# Reworking a helical minibinder against lumazine synthase

This site on bacterial 6,7-dimethyl-8-ribityllumazine synthase poses a mixed chemical problem: exposed hydrophobic side chains lie among glutamates and lysines on a largely helical surface. A binder has to cover the greasy patch while accommodating the charges around it.

Target sequence: MKFGIIVSRFNNFVTEKLLESALDGLKSHGGEENNIDIVHVPGAFEIPLLAGKMAGSGRYDALICLGAVIRGETPHFDYIAAEVSRGIADAMSQHRIPIAFGVLTTNNVEQAMERAGLKSENKGFEAALTAIEMVNVNREIP

Starting 77-residue binder: SGPGMTPEERAADEARYKAAVREFQELQQTHPHLTREELIRQIEEVERMIRGIKNAERRRSFLEILEIFAKDALAQQ

Predicted complex (target, then binder):
Amino acid sequence: MKFGIIVSRFNNFVTEKLLESALDGLKSHGGEENNIDIVHVPGAFEIPLLAGKMAGSGRYDALICLGAVIRGETPHFDYIAAEVSRGIADAMSQHRIPIAFGVLTTNNVEQAMERAGLKSENKGFEAALTAIEMVNVNREIP
Amino acid sequence: SGPGMTPEERAADEARYKAAVREFQELQQTHPHLTREELIRQIEEVERMIRGIKNAERRRSFLEILEIFAKDALAQQ
């Protein structure tokens, strides 16, 4: 299985924890390091562009998007959160490739830290497991 | 988990955690306007608060988060 991970740098104290957990999830379920590409983007708003490009490349069995949008960082929180979610969904539908959604949208830093704090409850770990499951489900459909 | 805390001990530890979170949130928002020396002092203050948290898993995770923040914030000075 080949995976592409897109991770935003903004709020890196959260997103680096998400990335670490996603890599743990892939590697503990048979993922090999040389089959995992990691791309960093400045912020969550840039994720859909790279998701579309990577999904259309034919190089990956699934993508994993990791980011954090915390209310209060911008007056346009609801818009950014919605556009990131919609753009990722559009890329997945257009290219018929699983794209796991590991972008946190929280009301405050505490919620973000909690969602990124424990491996088994970490959104990044969950996204990695979802990506693996969707590759397998997708391969089973003729 | 280790030996159980009393309800009073858990409430006090939750208060320590909440206070540390508030200080970290303020630091995260204000750090671009601090001198390097001010930034280091604020990071050290938040670290001291985190180290007072009794819940070991919460303390460890918060220290890791602070380290990531500090490395990035200091590199931008």

Every structure and every effect on binding here is computed rather than measured.

The starting design, our first lead, meets the target through helices 1 and 3. Each candidate changes the current lead and is compared with it.

## Tyr17 to His, Glu57 to Tyr, Ile68 to Tyr

If the binder undergoes these changes, its complex is predicted to form far less readily. In the current lead, Tyr17 rests against target Glu110, Glu57 against target Leu118, and Ile68 among target Asn12, Phe13, Glu16 and Lys17. A tyrosine may crowd that last site, but the candidate has no reliable placement to confirm this.

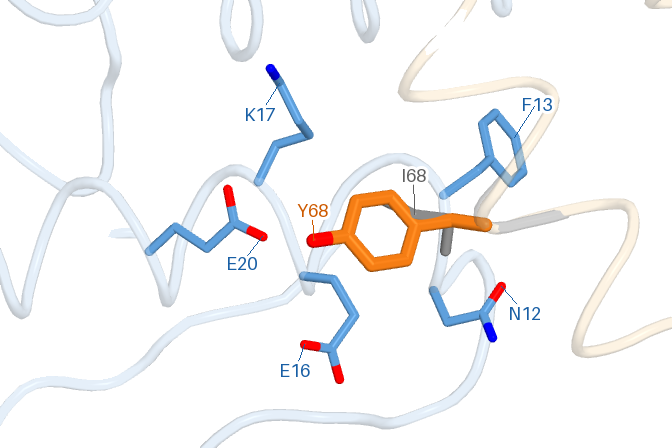
Ile68 to Tyr, overlaid on the lead's pose near target Asn12, Phe13, Glu16 and Lys17, with the old side chain gray, the new one orange and target residues blue. These views use one predicted model apiece and draw its polar contacts as dashes; some don't hold up in repeat predictions, and the text doesn't count them.

## Tyr17 to Glu, Phe24 to Leu, Ile68 to Gln

All told, this candidate is predicted to bind much more weakly, and its position is unresolved. Glu17 could repel target Glu110, leucine offers less surface than Phe24 to target Phe13, Val109 and Met113, and Gln68 makes a hydrophobic contact polar.

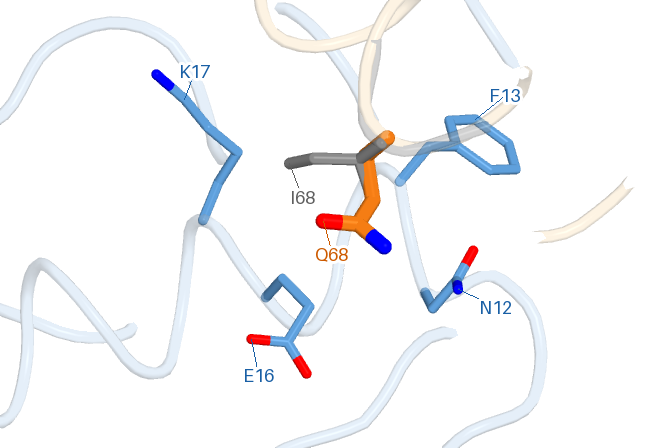
Ile68 to Gln, overlaid on the lead's pose beside target Asn12, Phe13, Glu16 and Lys17.

## Phe24 to Met, Phe69 to Tyr, Asp72 to Ser

As far as predicted binding goes, this combination is detrimental. The lead's Phe69 only grazes target Phe13, and Asp72 leans on target Asn12. Losing the rigid, more engaged Phe24 ring is a plausible cause, though the new contacts are uncertain.

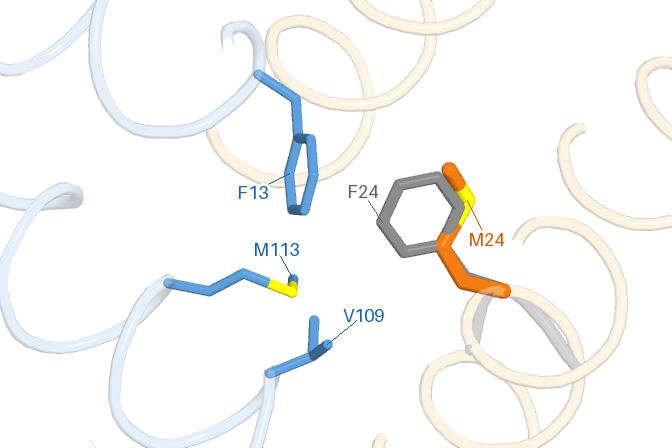
Phe24 to Met, overlaid on the lead's pose beside target Phe13, Val109 and Met113.

## Val21 to Tyr, Phe24 to Tyr

Carrying both tyrosines, the binder forms a far weaker modelled interaction than the current lead, with no dependable pose. Compact Val21 sits against target Glu110, where a ring may not fit, and Tyr24 would bring a hydroxyl onto the hydrophobic patch.

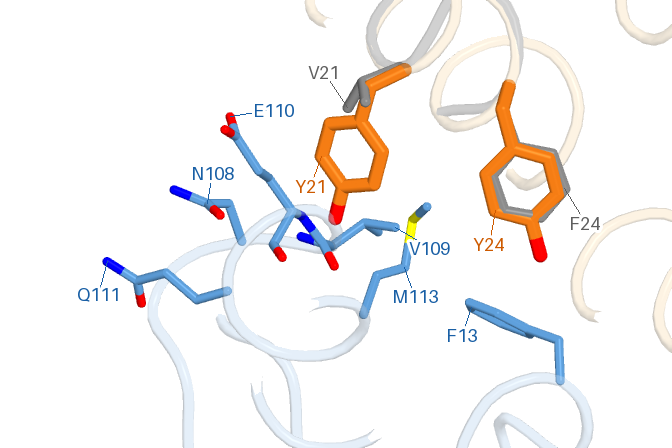
Val21 to Tyr and Phe24 to Tyr, overlaid on the lead's pose near target Phe13, Val109, Glu110 and Met113.

## Tyr17 to Phe, Glu64 to Asp, Asp72 to Glu

The predicted grip of this candidate loosens. Each change is conservative, but the shorter Asp64 may struggle to keep the salt bridge from Glu64 to target Lys17. The geometry is too uncertain to tell.

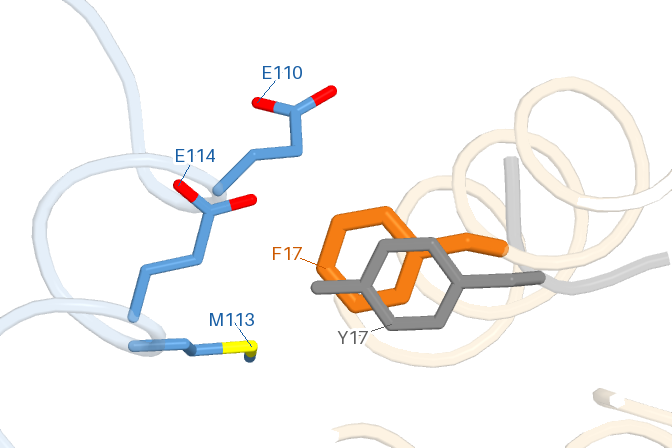
Tyr17 to Phe beside target Glu110, Met113 and Glu114.

## Lys18 to Glu, Ile68 to Thr, Asp72 to Pro

Computed result against the current lead: far worse, with no settled placement. Reversing the charge of Lys18 forfeits its salt bridge to target Glu110. Thr68 also offers less hydrophobic surface, and Pro72 may distort helix 3.

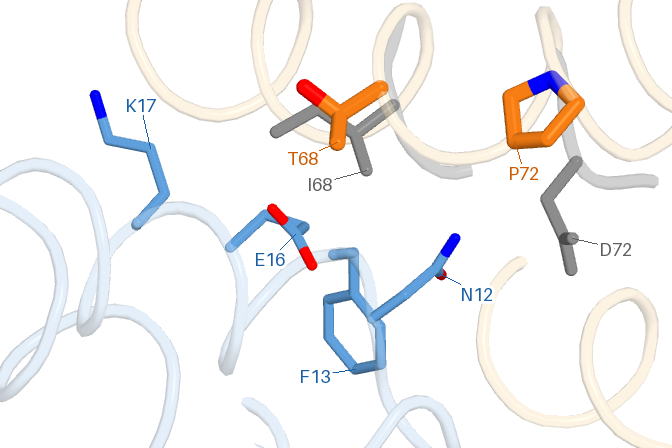
Ile68 to Thr and Asp72 to Pro beside target Asn12, Phe13, Glu16 and Lys17.

## Phe69 to Lys, Asp72 to Asn

With this pair, the complex is expected to form much less readily. The lead's light touch from Phe69 to target Phe13 hardly explains that, and no trustworthy pose emerges. Phe69 may support the binder's own fold, or the contact of Asp72 with target Asn12 may matter.

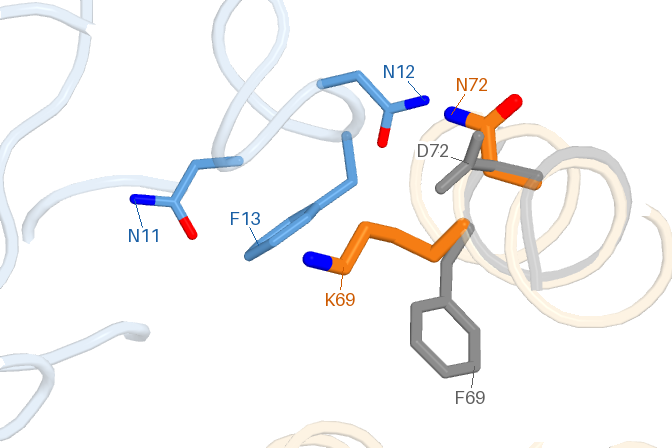
Phe69 to Lys and Asp72 to Asn, overlaid on the lead's pose near target Asn11, Asn12 and Phe13.

## Glu45 to Thr, Ile65 to Met

Overall, this candidate is predicted to bind more strongly. Ile65 contacts target Phe13 and Met113; Met65 keeps both and also reaches target Lys17 and Ala116. Its longer, unbranched side chain seems to fill the space between the target helices better. Position 45, in helix 2, has no lasting target contact either way, so Met65 is the likelier contributor, although it is not tested alone. Both changes enter the current lead.

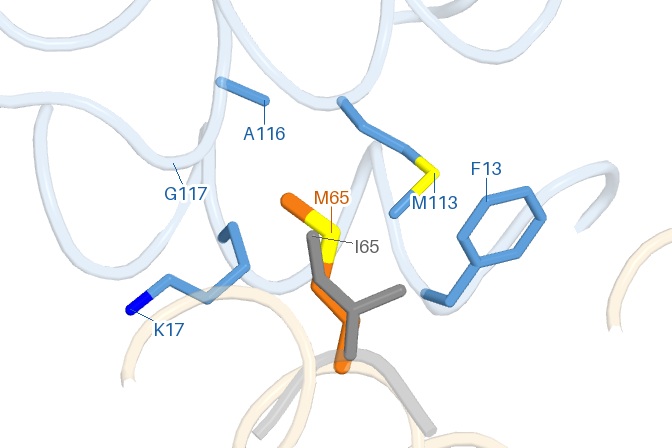
Ile65 to Met among target Phe13, Lys17, Met113, Ala116 and Gly117.

## Gln25 to Leu, Glu64 to Met, Phe69 to Tyr

For predicted binding, this set is strongly detrimental and leaves the pose undefined. The lead's Gln25 touches target Val109, while Phe69 skims target Phe13. Met64 would relieve repulsion from target Glu20 but sacrifice the salt bridge to target Lys17, possibly a poor trade.

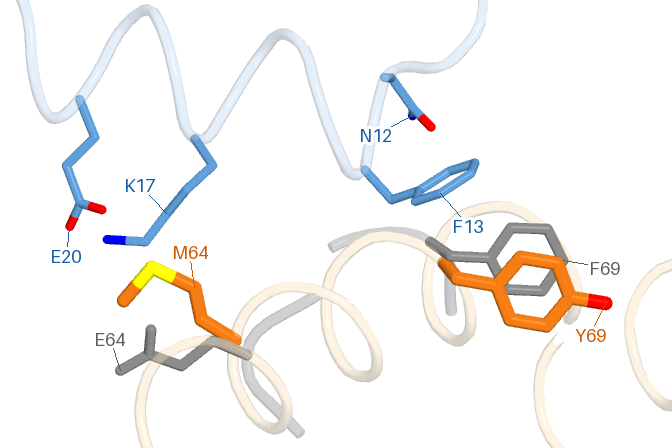
Glu64 to Met and Phe69 to Tyr near target Asn12, Phe13, Lys17 and Glu20.

## Phe24 to Ala, Phe69 to Trp

With these changes, the modelled interaction is much weaker than the current lead's and cannot be placed reliably. Alanine removes the ring lying against target Phe13, and a larger ring at peripheral position 69 apparently cannot compensate.

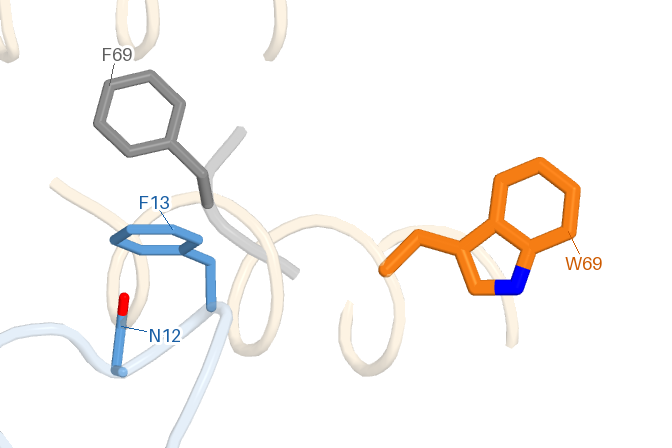
Phe69 to Trp, overlaid on the lead's pose beside target Asn12 and Phe13.

## Glu64 to Ile, Ile68 to Gln

The computed grip loosens sharply. Both original residues engage target Lys17, Glu64 by charge and Ile68 by packing. The changes may spoil both interactions, though the new arrangement is unclear.

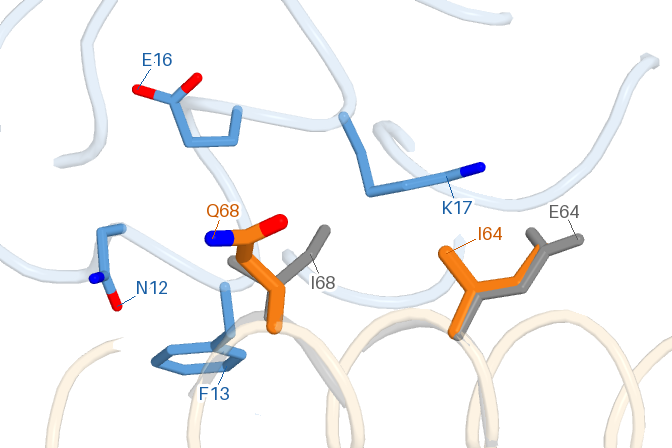
Glu64 to Ile and Ile68 to Gln, overlaid on the lead's pose near target Asn12, Phe13, Glu16 and Lys17.

## Tyr17 to Phe, Glu57 to Met, Glu64 to Ala

Prediction relative to the current lead: much worse, without a credible pose. The lead's Glu57 lies against target Leu118 and hydrogen-bonds to the backbone of target Lys119. Methionine is poorly suited to that bond, Ala64 cannot pair with target Lys17, and Phe17 drops a hydroxyl; any could contribute.

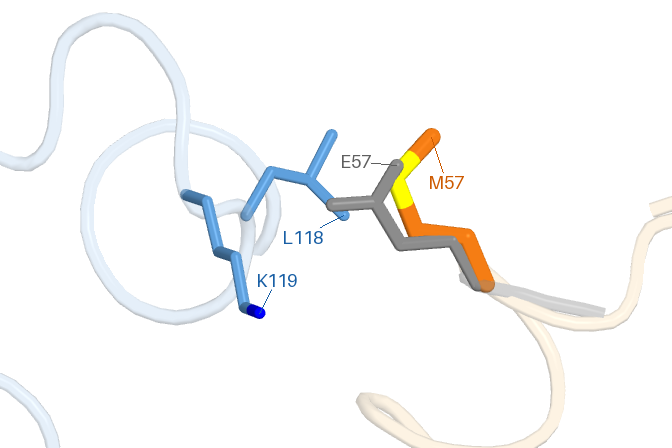
Glu57 to Met, overlaid on the lead's pose beside target Leu118 and Lys119.

## Arg58 to Glu, Phe62 to Tyr, Asp72 to Gln

If the binder takes these changes, the complex is predicted to form far less readily, in no clear orientation. The lead's Arg58 forms a salt bridge with target Glu114, which Glu58 would probably repel. Tyr62 adds polarity where Phe62 meets target Met113, whereas Asp72 now only brushes target Asn12.

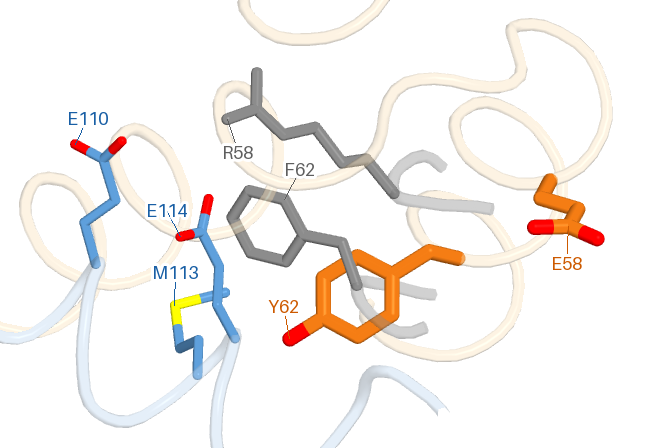
Arg58 to Glu and Phe62 to Tyr, overlaid on the lead's pose near target Glu110, Met113 and Glu114.

## Tyr17 to His, Gln29 to Val, Glu57 to Ile

On balance, this candidate is predicted to bind more weakly. His17 stays against target Glu110 and gains a hydrogen bond to it, while position 29 remains off the interface. Ile57, however, loses the backbone bond to target Lys119 and scarcely reaches Leu118, which may outweigh that gain.

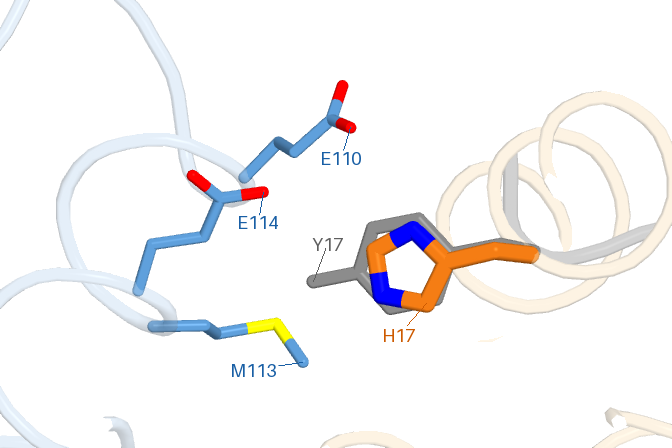
Tyr17 to His beside target Glu110, Met113 and Glu114.

## Glu57 to Asp, Glu64 to Pro

In terms of modelled binding, this pair is severely detrimental and yields no firm placement. Pro64 removes the charge facing target Lys17 and probably disrupts helix 3, while Asp57 may fall short of the backbone of target Lys119.

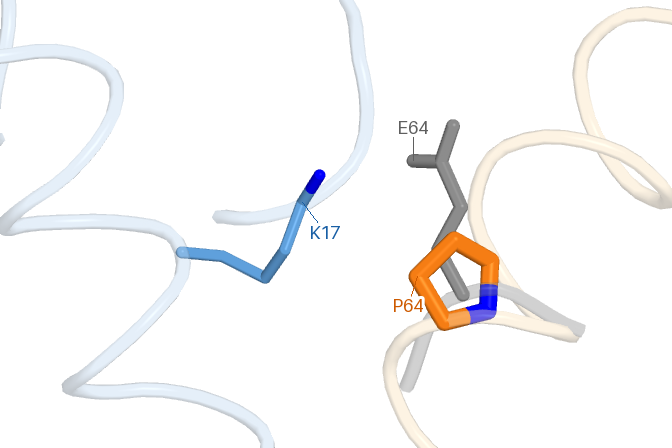
Glu64 to Pro opposite target Lys17.

## Gln25 to Glu, Gln28 to Leu, His33 to Gly

Carrying these changes, the binder forms a far stronger predicted interaction than the current lead. Gln28 touches target Phe13, whereas Leu28 spans target Phe13 and Val109, plausibly extending hydrophobic cover over the patch. Glu25 retains the contact with target Val109, and position 33 makes no stable target contact before or after. The effects cannot be separated, and all three changes join the current lead.

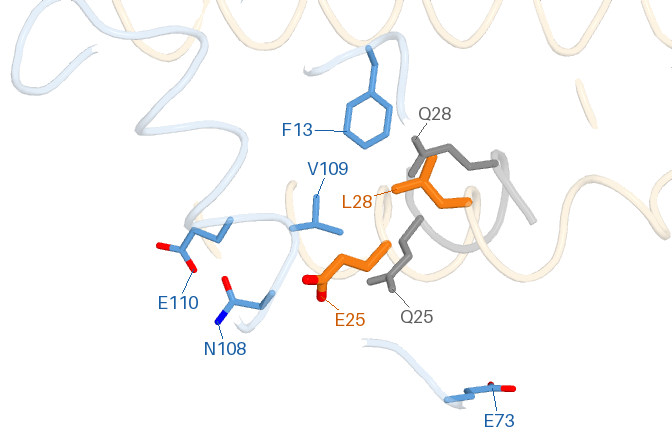
Gln25 to Glu and Gln28 to Leu near target Phe13, Asn108, Val109 and Glu110.

## Glu14 to Pro, Tyr17 to Phe, Gln29 to Arg

The predicted grip slackens greatly. Pro14 removes a like charge near target Glu110, Phe17 still rests on that residue, and Arg29 finds no steady partner. Yet the binder shifts, and Glu57 loses its backbone bond to target Lys119, perhaps because proline disturbs helix 1.

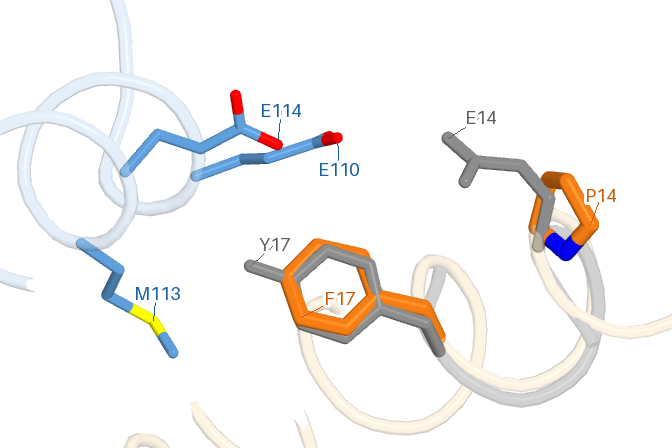
Glu14 to Pro and Tyr17 to Phe near target Glu110, Met113 and Glu114.

## Glu14 to Ile, Tyr17 to Phe

Computed comparison with the current lead: worse. Ile14 also removes the like charge but makes no lasting contact. Phe17 stays against target Glu110, while binder Phe24 loses touch with target Met113. That lost packing may explain the decline, but it cannot be traced to either change alone.

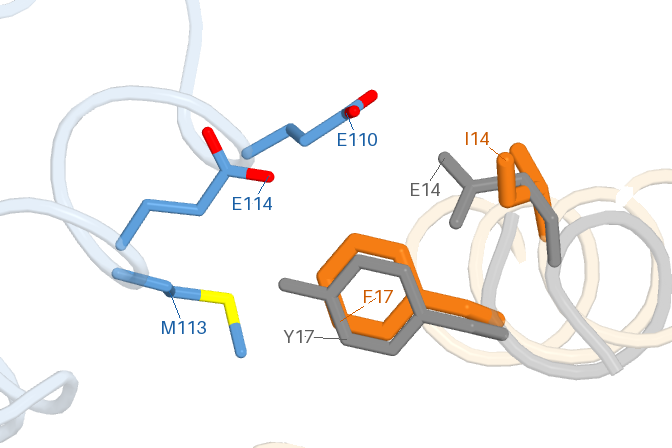
Glu14 to Ile and Tyr17 to Phe near target Glu110, Met113 and Glu114.

## The final design

The best design carries Gln25 to Glu, Gln28 to Leu, His33 to Gly, Glu45 to Thr and Ile65 to Met. It is predicted to bind far better than the start, with a confidently modelled interface.

Final sequence: SGPGMTPEERAADEARYKAAVREFEELLQTHPGLTREELIRQIETVERMIRGIKNAERRRSFLEMLEIFAKDALAQQ

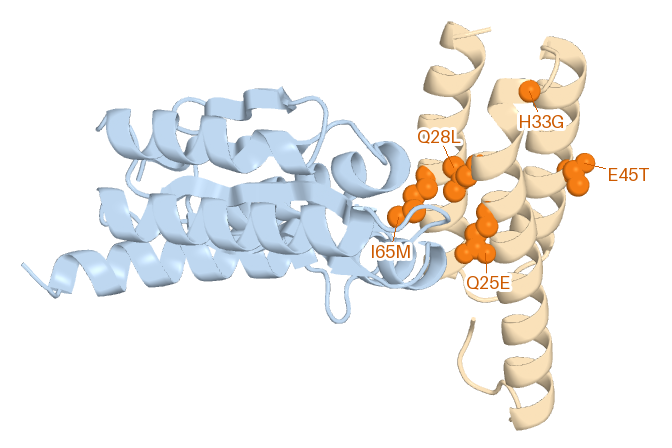
The final complex, with the target pale blue, the binder pale orange and side chains that differ from the start as orange spheres.

## What this target wants

The predictions favor hydrophobic cover over target Phe13, Val109 and Met113. The binder supplies it with phenylalanines at 24 and 62, leucine at 28, a long, flexible methionine at 65 and a compact isoleucine at 68.

Around that core, they favor complementary charges: binder Lys18 with target Glu110, Arg58 with target Glu114, and Glu64 with target Lys17. Binder Tyr17 and Val21 sit against target Glu110, and Glu25 against target Val109. Binder Glu57 and Ser61 provide polar groups for the target backbone at Lys119 and Gly117, respectively.

The predictions disfavor candidates that remove these salt bridges, replace Phe24 or Ile68, or put proline in a contacting helix. Candidates that remove a like charge at 14 or 64 also fare worse. Because changes always come in groups, these preferences remain inferences at any single position.